Mutating an antibody Fv against the putative regulatory protein DBX63_05955

The target was the putative regulatory protein DBX63_05955, from the Terrabacteria group.

Target sequence: MAVRLVNVGFGNVVAASRIIAIVAPDSAPAKRVVQEARERSRLIDASHGRRTRAVVVMDSMHVVLSALQPETLAGRVAAETD

Starting Fv, with each chain numbered sequentially: VH: QVQLVQSGAEVKKPGSSVKVSCKASGYTFTRRDIHWVRQAPGQGLEWMGWIDPDDGKTQYNEKFKGRVTITADKSTSTAYMELSSLRSEDTAVYYCARDGFLGNYWGQGTTVTVSS VL: DIQMTQSPSSLSASVGDRVTITCKASQNVLIFVAWYQQKPGKAPKSLISSAFYLVSGVPSRFSGSGSGTDFTLTISSLQPEDFATYFCQQDYSSAWTFGQGTKVEIK

Predicted complex (target, then binder):
Amino acid sequence: MAVRLVNVGFGNVVAASRIIAIVAPDSAPAKRVVQEARERSRLIDASHGRRTRAVVVMDSMHVVLSALQPETLAGRVAAETD
Amino acid sequence: QVQLVQSGAEVKKPGSSVKVSCKASGYTFTRRDIHWVRQAPGQGLEWMGWIDPDDGKTQYNEKFKGRVTITADKSTSTAYMELSSLRSEDTAVYYCARDGFLGNYWGQGTTVTVSS
Amino acid sequence: DIQMTQSPSSLSASVGDRVTITCKASQNVLIFVAWYQQKPGKAPKSLISSAFYLVSGVPSRFSGSGSGTDFTLTISSLQPEDFATYFCQQDYSSAWTFGQGTKVEIK
Repeated sequence: MAVRLVNVGFGNVVAASRIIAIVAPDSAPAKRVVQEARERSRLIDASHGRRTRAVVVMDSMHVVLSALQPETLAGRVAAETD
Repeated sequence: QVQLVQSGAEVKKPGSSVKVSCKASGYTFTRRDIHWVRQAPGQGLEWMGWIDPDDGKTQYNEKFKGRVTITADKSTSTAYMELSSLRSEDTAVYYCARDGFLGNYWGQGTTVTVSS
Repeated sequence: DIQMTQSPSSLSASVGDRVTITCKASQNVLIFVAWYQQKPGKAPKSLISSAFYLVSGVPSRFSGSGSGTDFTLTISSLQPEDFATYFCQQDYSSAWTFGQGTKVEIK
């Protein structure tokens, strides 16, 4: 059984079933989760220096910064596998 | 180890002001927001507001009608909450709390008693 | 404003019992719910963050679950030191709100 992967930008992929939240970067939870993840070496910067548009929270407490819009990522998470 | 140490208990008269301090240690003070929460005797927890110590940005609970002012001093790693025009219903324990993704940390509380 | 409604308001239990406390948010808060224990005269102590994360130093008999609007705190085997009041809190919004509390008393 294959793990379904979601592209979070620039060819970086995460397991779709392990995403527990996608929040806007200027939201209250985003600020808090990014800072904690950075301090604990659990921050994955997938924006490649571009403007962060989404903050992805993983069930491992890793946090992924993406240059993709939250709506784009949510659509990819919701998409049926082909 | 994250620690928030608050100033001592205060007894105040109606109409006066109180300023409670919250000295932070064990983390980088400017990296986390400080919230203020109060608890009246036998009551639940009531959020008052927060400050970002890095830039001084604040948000307040509208319930206090501009009576609350939250500030931070980076040089001493200390946050302050001032509540003005005190009333008897402001009698409560006042807490500072630092937010965090892996848990919020609370000060020991400061009892403020407002009596005529 | 996001309202947090706990149930029950109080319960009586014996040492060794499984205790379950629920919290309902008035709107979707994703996973951003924390649970606290408070004893008389003491500050709230964090137990669970982000619905499920056990805060460092908290015994493994405590667990949390839920997402969206419905959240649960579970104590798998109640110990004497667990008689206290428990609160849920949302931190999805920067304007925190708290449940009214659940008092856990010795039967």

Every structure and every shift in binding described here came from computation, and none was measured.

The first design carried H:R32Y, and it came out ahead of the start in the prediction. H: and L: mark the antibody's heavy and light chains; target residues have no prefix. The arginine, in CDR-H1, had formed salt bridges with E36 and E39. Tyrosine lay along Q35, E36 and E39, hydrogen bonding to E39 and the backbone of E36, while H:R98 picked up a salt bridge to E36. Covering this helix with a ring was apparently worth more than offering it a charge. This design became the reference, the one to build on and compare against.

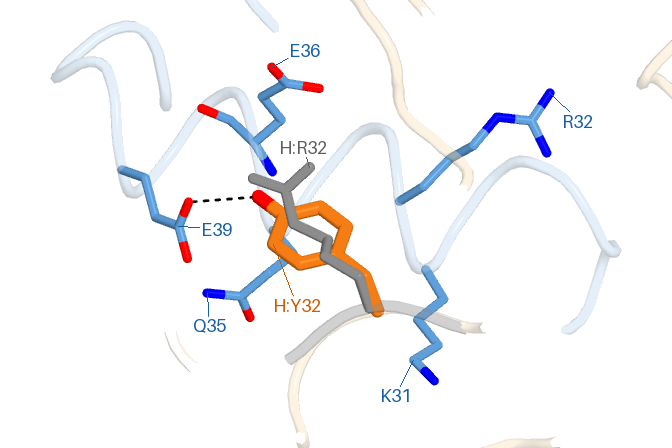
H:R32Y beside Q35, E36 and E39, with the old side chain gray, the new one orange and target residues blue. These views use one predicted model apiece and draw its polar contacts as dashes; the discussion ignores those that don't recur across predictions.

With L:S94L, predicted affinity decreased sharply. The CDR-L3 serine had only grazed A28, and leucine settled against it, but across the interface H:Y32 lost its hydrogen bond to the E36 backbone. The added bulk may have shifted the overall fit, though the contacts hardly explain so large a drop.

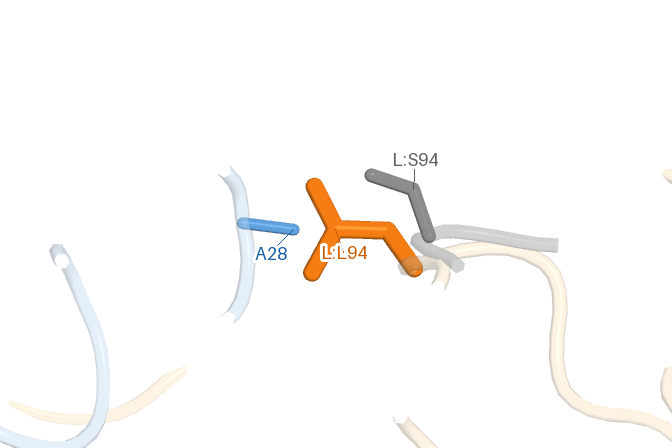
L:S94L next to target residue A28.

The combination H:L102H + L:I31W + L:Y53W was strongly disfavored by the calculation. H:L102 had rested against E36, R40 and M61, L:I31 against I20 and A21, and L:Y53 against M61. The mutant could not be placed reliably on the target. Larger rings may have crowded this mostly nonpolar patch.

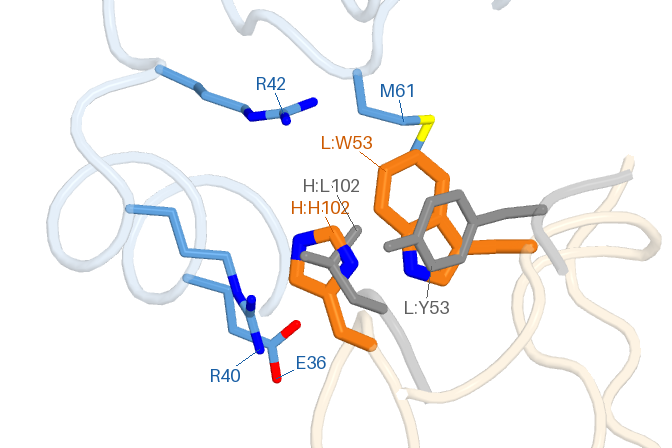
H:L102H and L:Y53W with E36, R40 and M61.

H:Y32R + H:R98H + L:Y53H came out behind in the prediction. The restored arginine regained its salt bridges to E36 and E39 but gave up the tyrosine's broad contact, and it sat near the like charge of R40. H:H98 lost the bridge to E36, while L:H53 still met M61. That agreed with the earlier preference for tyrosine, without isolating it.

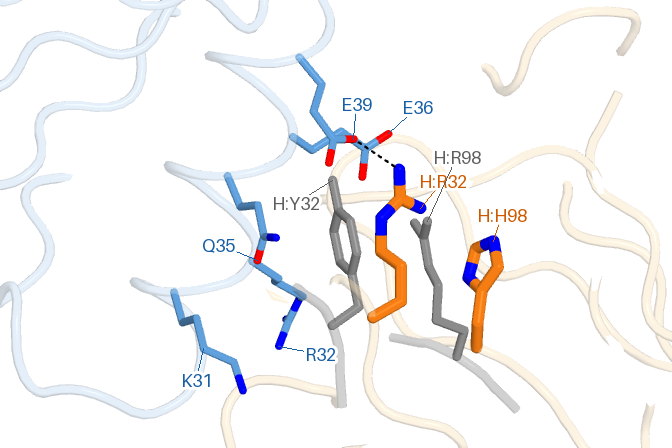
H:Y32R and H:R98H near Q35, E36 and E39.

For H:R31N + H:F101W + L:Y53F, predicted affinity was essentially unchanged. H:N31 stayed on Q35 and replaced a salt bridge to E39 with a hydrogen bond. In CDR-H3, tryptophan kept the phenylalanine's contacts with V33, E36, V57, M61 and V63 and added A37. L:F53 reached I20, but L:F52 left D59 and M61, and H:Y32 lost its bond to the E36 backbone. Gains and losses may have cancelled, and the reference stayed.

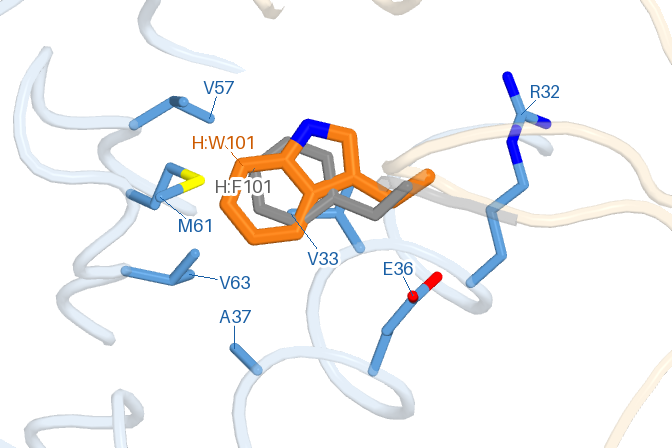
H:F101W among V33, E36, A37, V57, M61 and V63.

H:D52E + H:L102F + L:F32E fell far behind in the prediction. The original residues had supplied a salt bridge from H:D52 to K31, the leucine's contacts around M61, and the L:F32 ring against V23, P29 and V33. No dependable complex emerged. Putting a carboxylate on that nonpolar surface was a plausible cause, but this design could not separate the mutations.

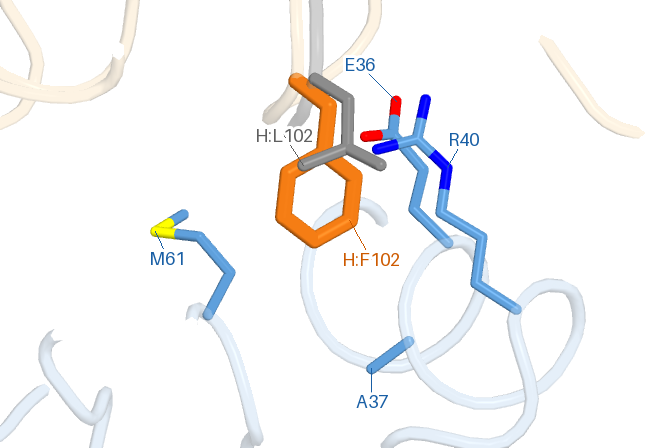
H:L102F with E36, A37, R40 and M61.

The calculation strongly disfavored L:L30Y on its own. The CDR-L1 leucine had only brushed I22 and V23, whereas tyrosine made fuller contact with V23, and L:Y92 gained contact with P29. Those changes do not explain the loss, but they show that more contact need not mean higher predicted affinity.

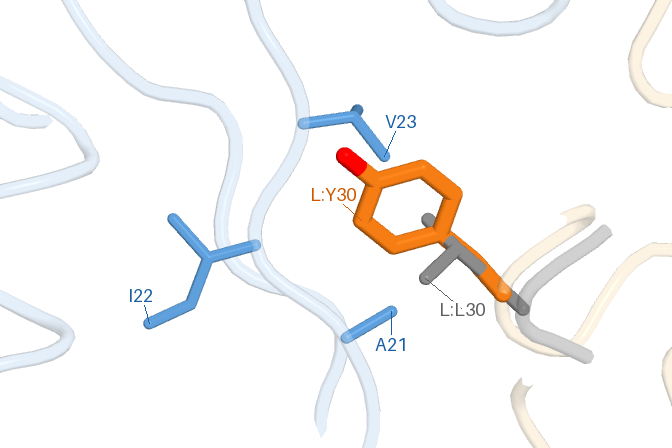
L:L30Y beside A21, I22 and V23.

Predicted affinity decreased steeply with H:Y32H + H:L102A + L:Y92V. Histidine held E39 but let go of Q35 and E36. Alanine kept a backbone hydrogen bond to E36 while losing the leucine's packing against E36, R40 and M61, and L:V92 remained peripheral. The H:R98 salt bridge also disappeared. Smaller side chains probably left too much of the helix uncovered.

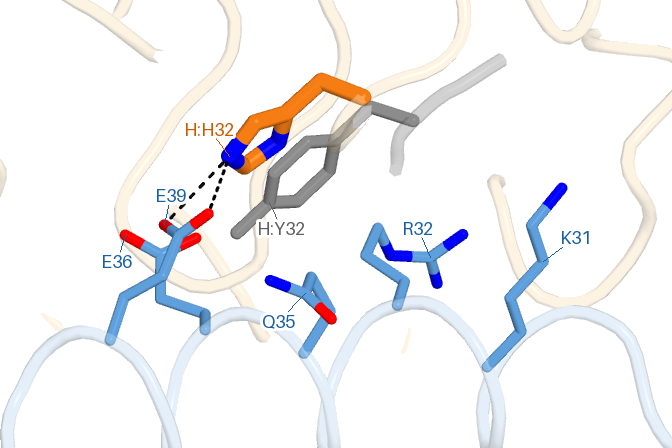
H:Y32H facing Q35, E36 and E39.

H:R31Y + H:Y32E + L:S50T came out far behind in the prediction, with no trustworthy placement on the target. H:R31 had paired with E39, H:Y32 had covered the helix, and L:S50 had scarcely reached M61. Removing a positive charge and adding a negative one beside E36 and E39 could well have caused repulsion.

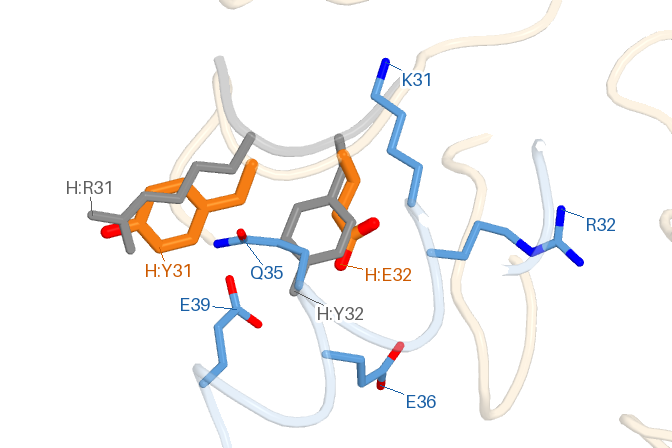
H:Y32E and H:R31Y near Q35, E36 and E39.

H:D52R + H:R98L + L:I31L was heavily disfavored by the calculation, and its binding geometry was uncertain. H:D52 had paired with K31, and H:R98 with E36, so the design reversed one paired charge and removed another. That seems a likelier cause than reshaping L:I31 against I20 and A21, though none was tested alone.

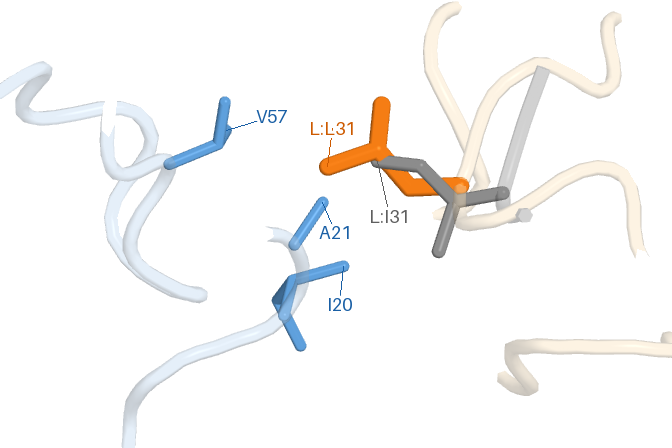
L:I31L with I20, A21 and V57.

With H:R31N + H:D99N + H:G103E, predicted affinity increased. H:N31 again exchanged the salt bridge to E39 for a hydrogen bond. H:N99 stayed against the target's R32 and added a hydrogen bond to it, and H:E103 just reached E36, where glycine had made no lasting contact. Elsewhere, L:I31 gained V57 and H:D33 lost its bridge to K31. Neutral amides seemed to suit this helix of mixed charges, but no single mutation could claim the gain. All three joined H:R32Y in the new reference.

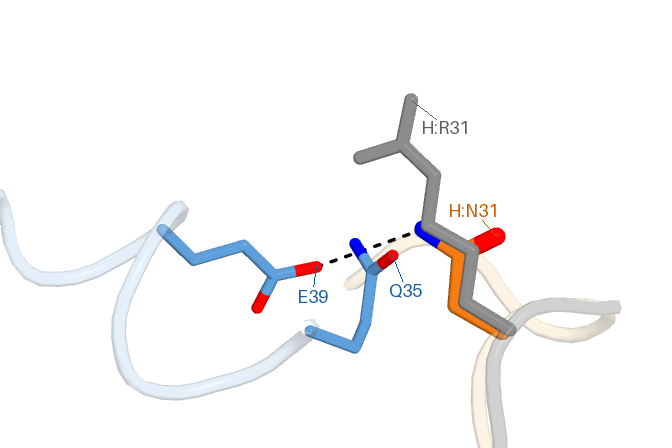
H:R31N beside Q35 and E39.

H:D54E + L:L30I + L:Y53F came out level in the prediction. Neither acid at H:54 engaged the target. L:I30 gave up the leucine's contact with V23 and only skimmed A21, while L:F53 spread beyond M61 to I20, V57 and D59. H:F101 lost M61, and H:Y105 its hydrogen bond to R40. Contact seemed merely redistributed, and these mutations were not kept.

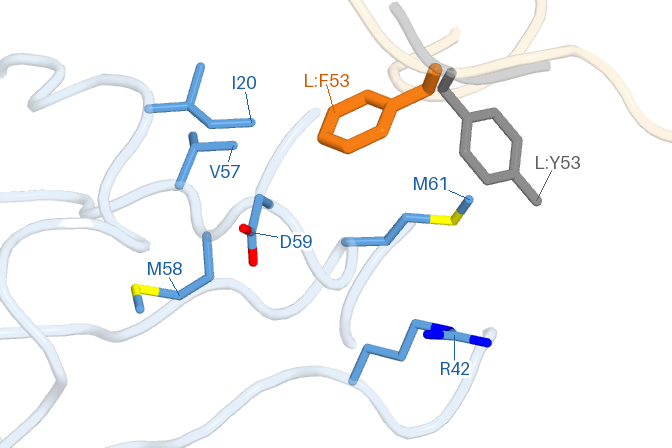
L:Y53F among I20, V57, D59 and M61.

L:F32E, now alone, produced a large decrease in predicted affinity. The phenylalanine had covered V23, P29 and V33, and with glutamate there was no reliable model of the complex. This time the damage belonged to one mutation. Those nonpolar residues presumably offered nothing to repay the cost of stripping water from a carboxylate.

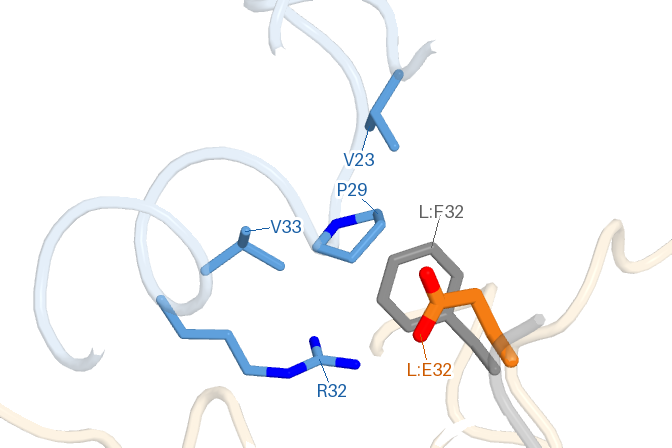
L:F32E laid onto the earlier design's pose, with V23, P29, R32 and V33.

The calculation strongly disfavored H:Y32R + H:F101Y + H:Y105I. Arginine again traded the ring's coverage for salt bridges to E36 and E39. H:Y101 kept the phenylalanine's contacts and hydrogen bonded to the M61 backbone, while H:I105 lost the bond to R40. Although H:E103 gained a salt bridge to R40, H:R98 lost its own to E36, and H:N99 and H:G100 lost hydrogen bonds to the target's R32. The new polar contacts apparently could not make up the difference.

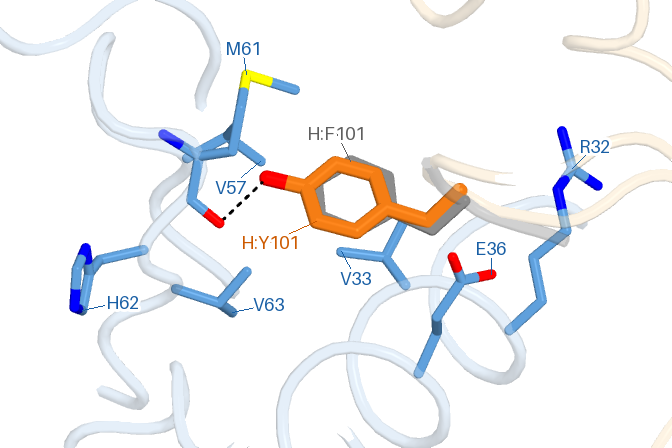
H:F101Y among V33, E36, V57, M61 and V63.

H:N31V + H:Y32N + L:L30F landed far behind the reference in the prediction. Valine still met Q35 but could not hydrogen bond to E39, and H:N32 made no sustained contact at all. L:F30 touched V23, as leucine had. Losing the tyrosine was a likely cause, although a ring at L:30 had also fared badly before.

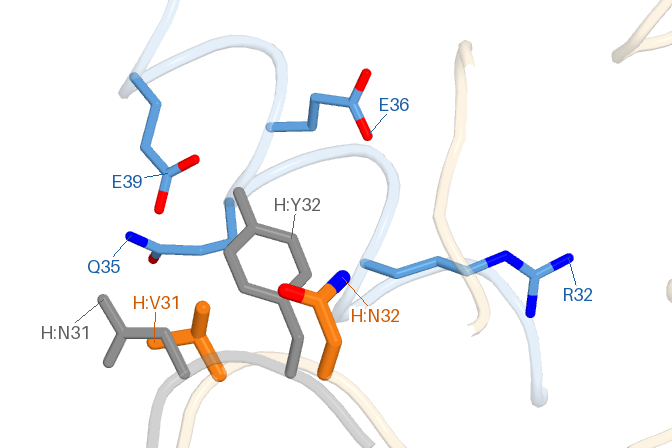
H:Y32N and H:N31V facing Q35, E36 and E39.

L:Y53F + L:V55A + L:S94N was favored by the calculation. Without its hydroxyl, the CDR-L2 ring contacted I20 as well as M61, a reasonable match for those nonpolar side chains. L:55 stayed off the target, and L:N94, like serine, only grazed A28. H:Y32 gained contact with the target's R32 and H:E103 a backbone hydrogen bond to E36, while H:N31, H:R98 and H:N99 lost polar contacts. Since L:Y53F had also appeared in designs that came out level, it could not take sole credit. All three mutations were carried into the new reference.

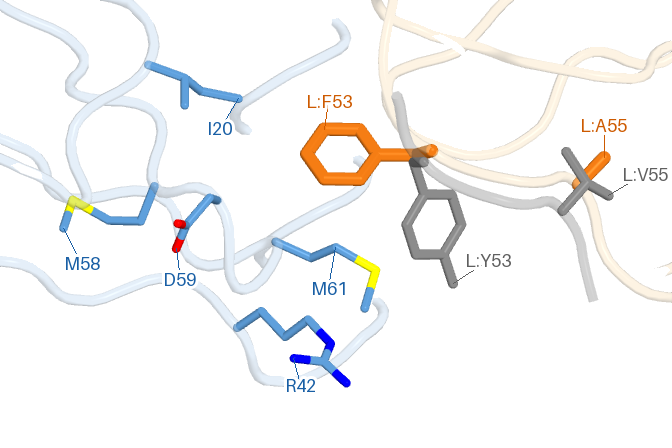
L:Y53F and L:V55A with I20, D59 and M61.

Predicted affinity decreased greatly for H:Y32W + H:G100F + L:F52I. Tryptophan covered the same residues as tyrosine but lacked its hydrogen bond to the E36 backbone. H:F100 leaned on E36 and lost the glycine's backbone bond to the target's R32, while L:I52 kept I20 and added D59. The bridge from H:D52 to K31 also went. The extra bulk may have displaced the heavy-chain loops.

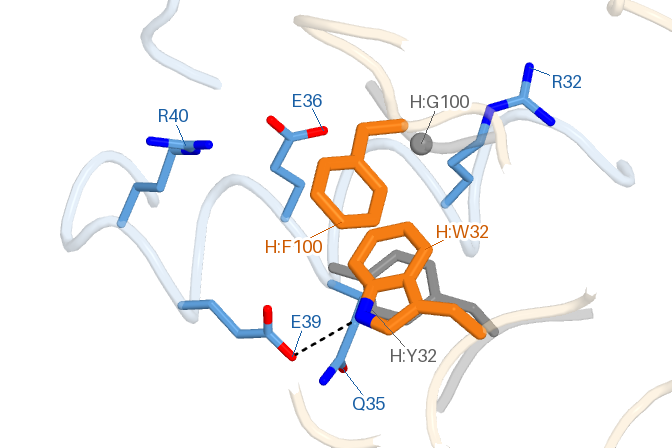
H:Y32W and H:G100F near the target's R32, Q35, E36 and E39.

L:Y92F left predicted affinity about where it was. Either ring rested on P29, suggesting that the hydroxyl contributed little, and the reference was retained.

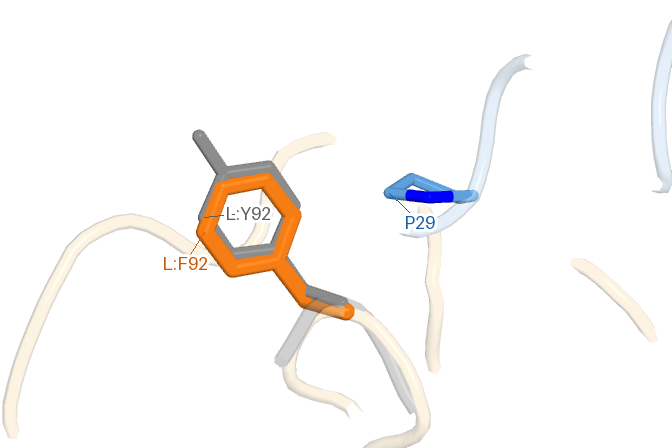
L:Y92F beside P29.

The best design overall was therefore H:R31N + H:R32Y + H:D99N + H:G103E + L:Y53F + L:V55A + L:S94N. It came out far ahead of the start in the prediction, with a confidently modelled interface.

Final sequence: VH: QVQLVQSGAEVKKPGSSVKVSCKASGYTFTNYDIHWVRQAPGQGLEWMGWIDPDDGKTQYNEKFKGRVTITADKSTSTAYMELSSLRSEDTAVYYCARNGFLENYWGQGTTVTVSS VL: DIQMTQSPSSLSASVGDRVTITCKASQNVLIFVAWYQQKPGKAPKSLISSAFFLASGVPSRFSGSGSGTDFTLTISSLQPEDFATYFCQQDYSNAWTFGQGTKVEIK

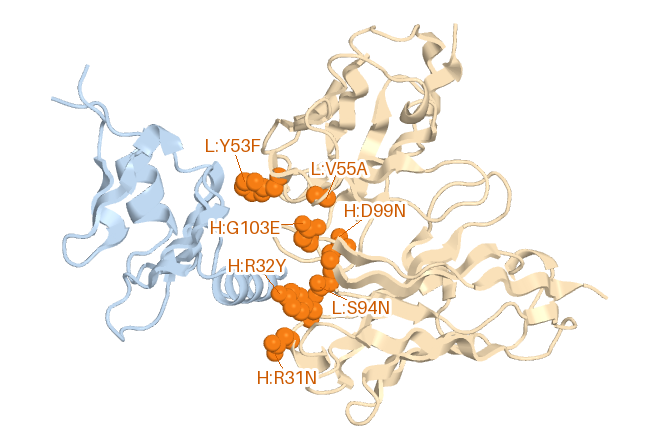
The whole final complex, with the target pale blue, the binder pale orange and side chains that differ from the start as orange spheres.

So what did this target want from a binder? Along the helix from K31 to E39, the predictions favored tyrosine at H:32, which combined broad coverage with hydrogen bonds and gave the only gain traced to a single mutation. Around it, the best design had aspartates at H:33 and H:52 for K31, and L:D91 and the H:G100 backbone for the target's R32. Asparagines at H:31 and H:99 and glutamate at H:103 were favored as a group.

On the nonpolar surface, the favored designs kept hydrophobic side chains: H:F101 against V33, V57, M61 and V63, H:L102 against M61, L:F32 against V23, P29 and V33, and L:I31, L:F52 and L:F53 around I20. Either tyrosine or phenylalanine served at L:92.

The clearest things to avoid, by the predictions, were an acid at L:32, tyrosine at L:30 and leucine at L:94. Combined mutations argued, less directly, against replacing H:Y32, H:D52, H:G100 or H:L102. An added contact or salt bridge was no guarantee of higher predicted affinity, especially when the existing hydrogen bonds to the helix were lost along the way.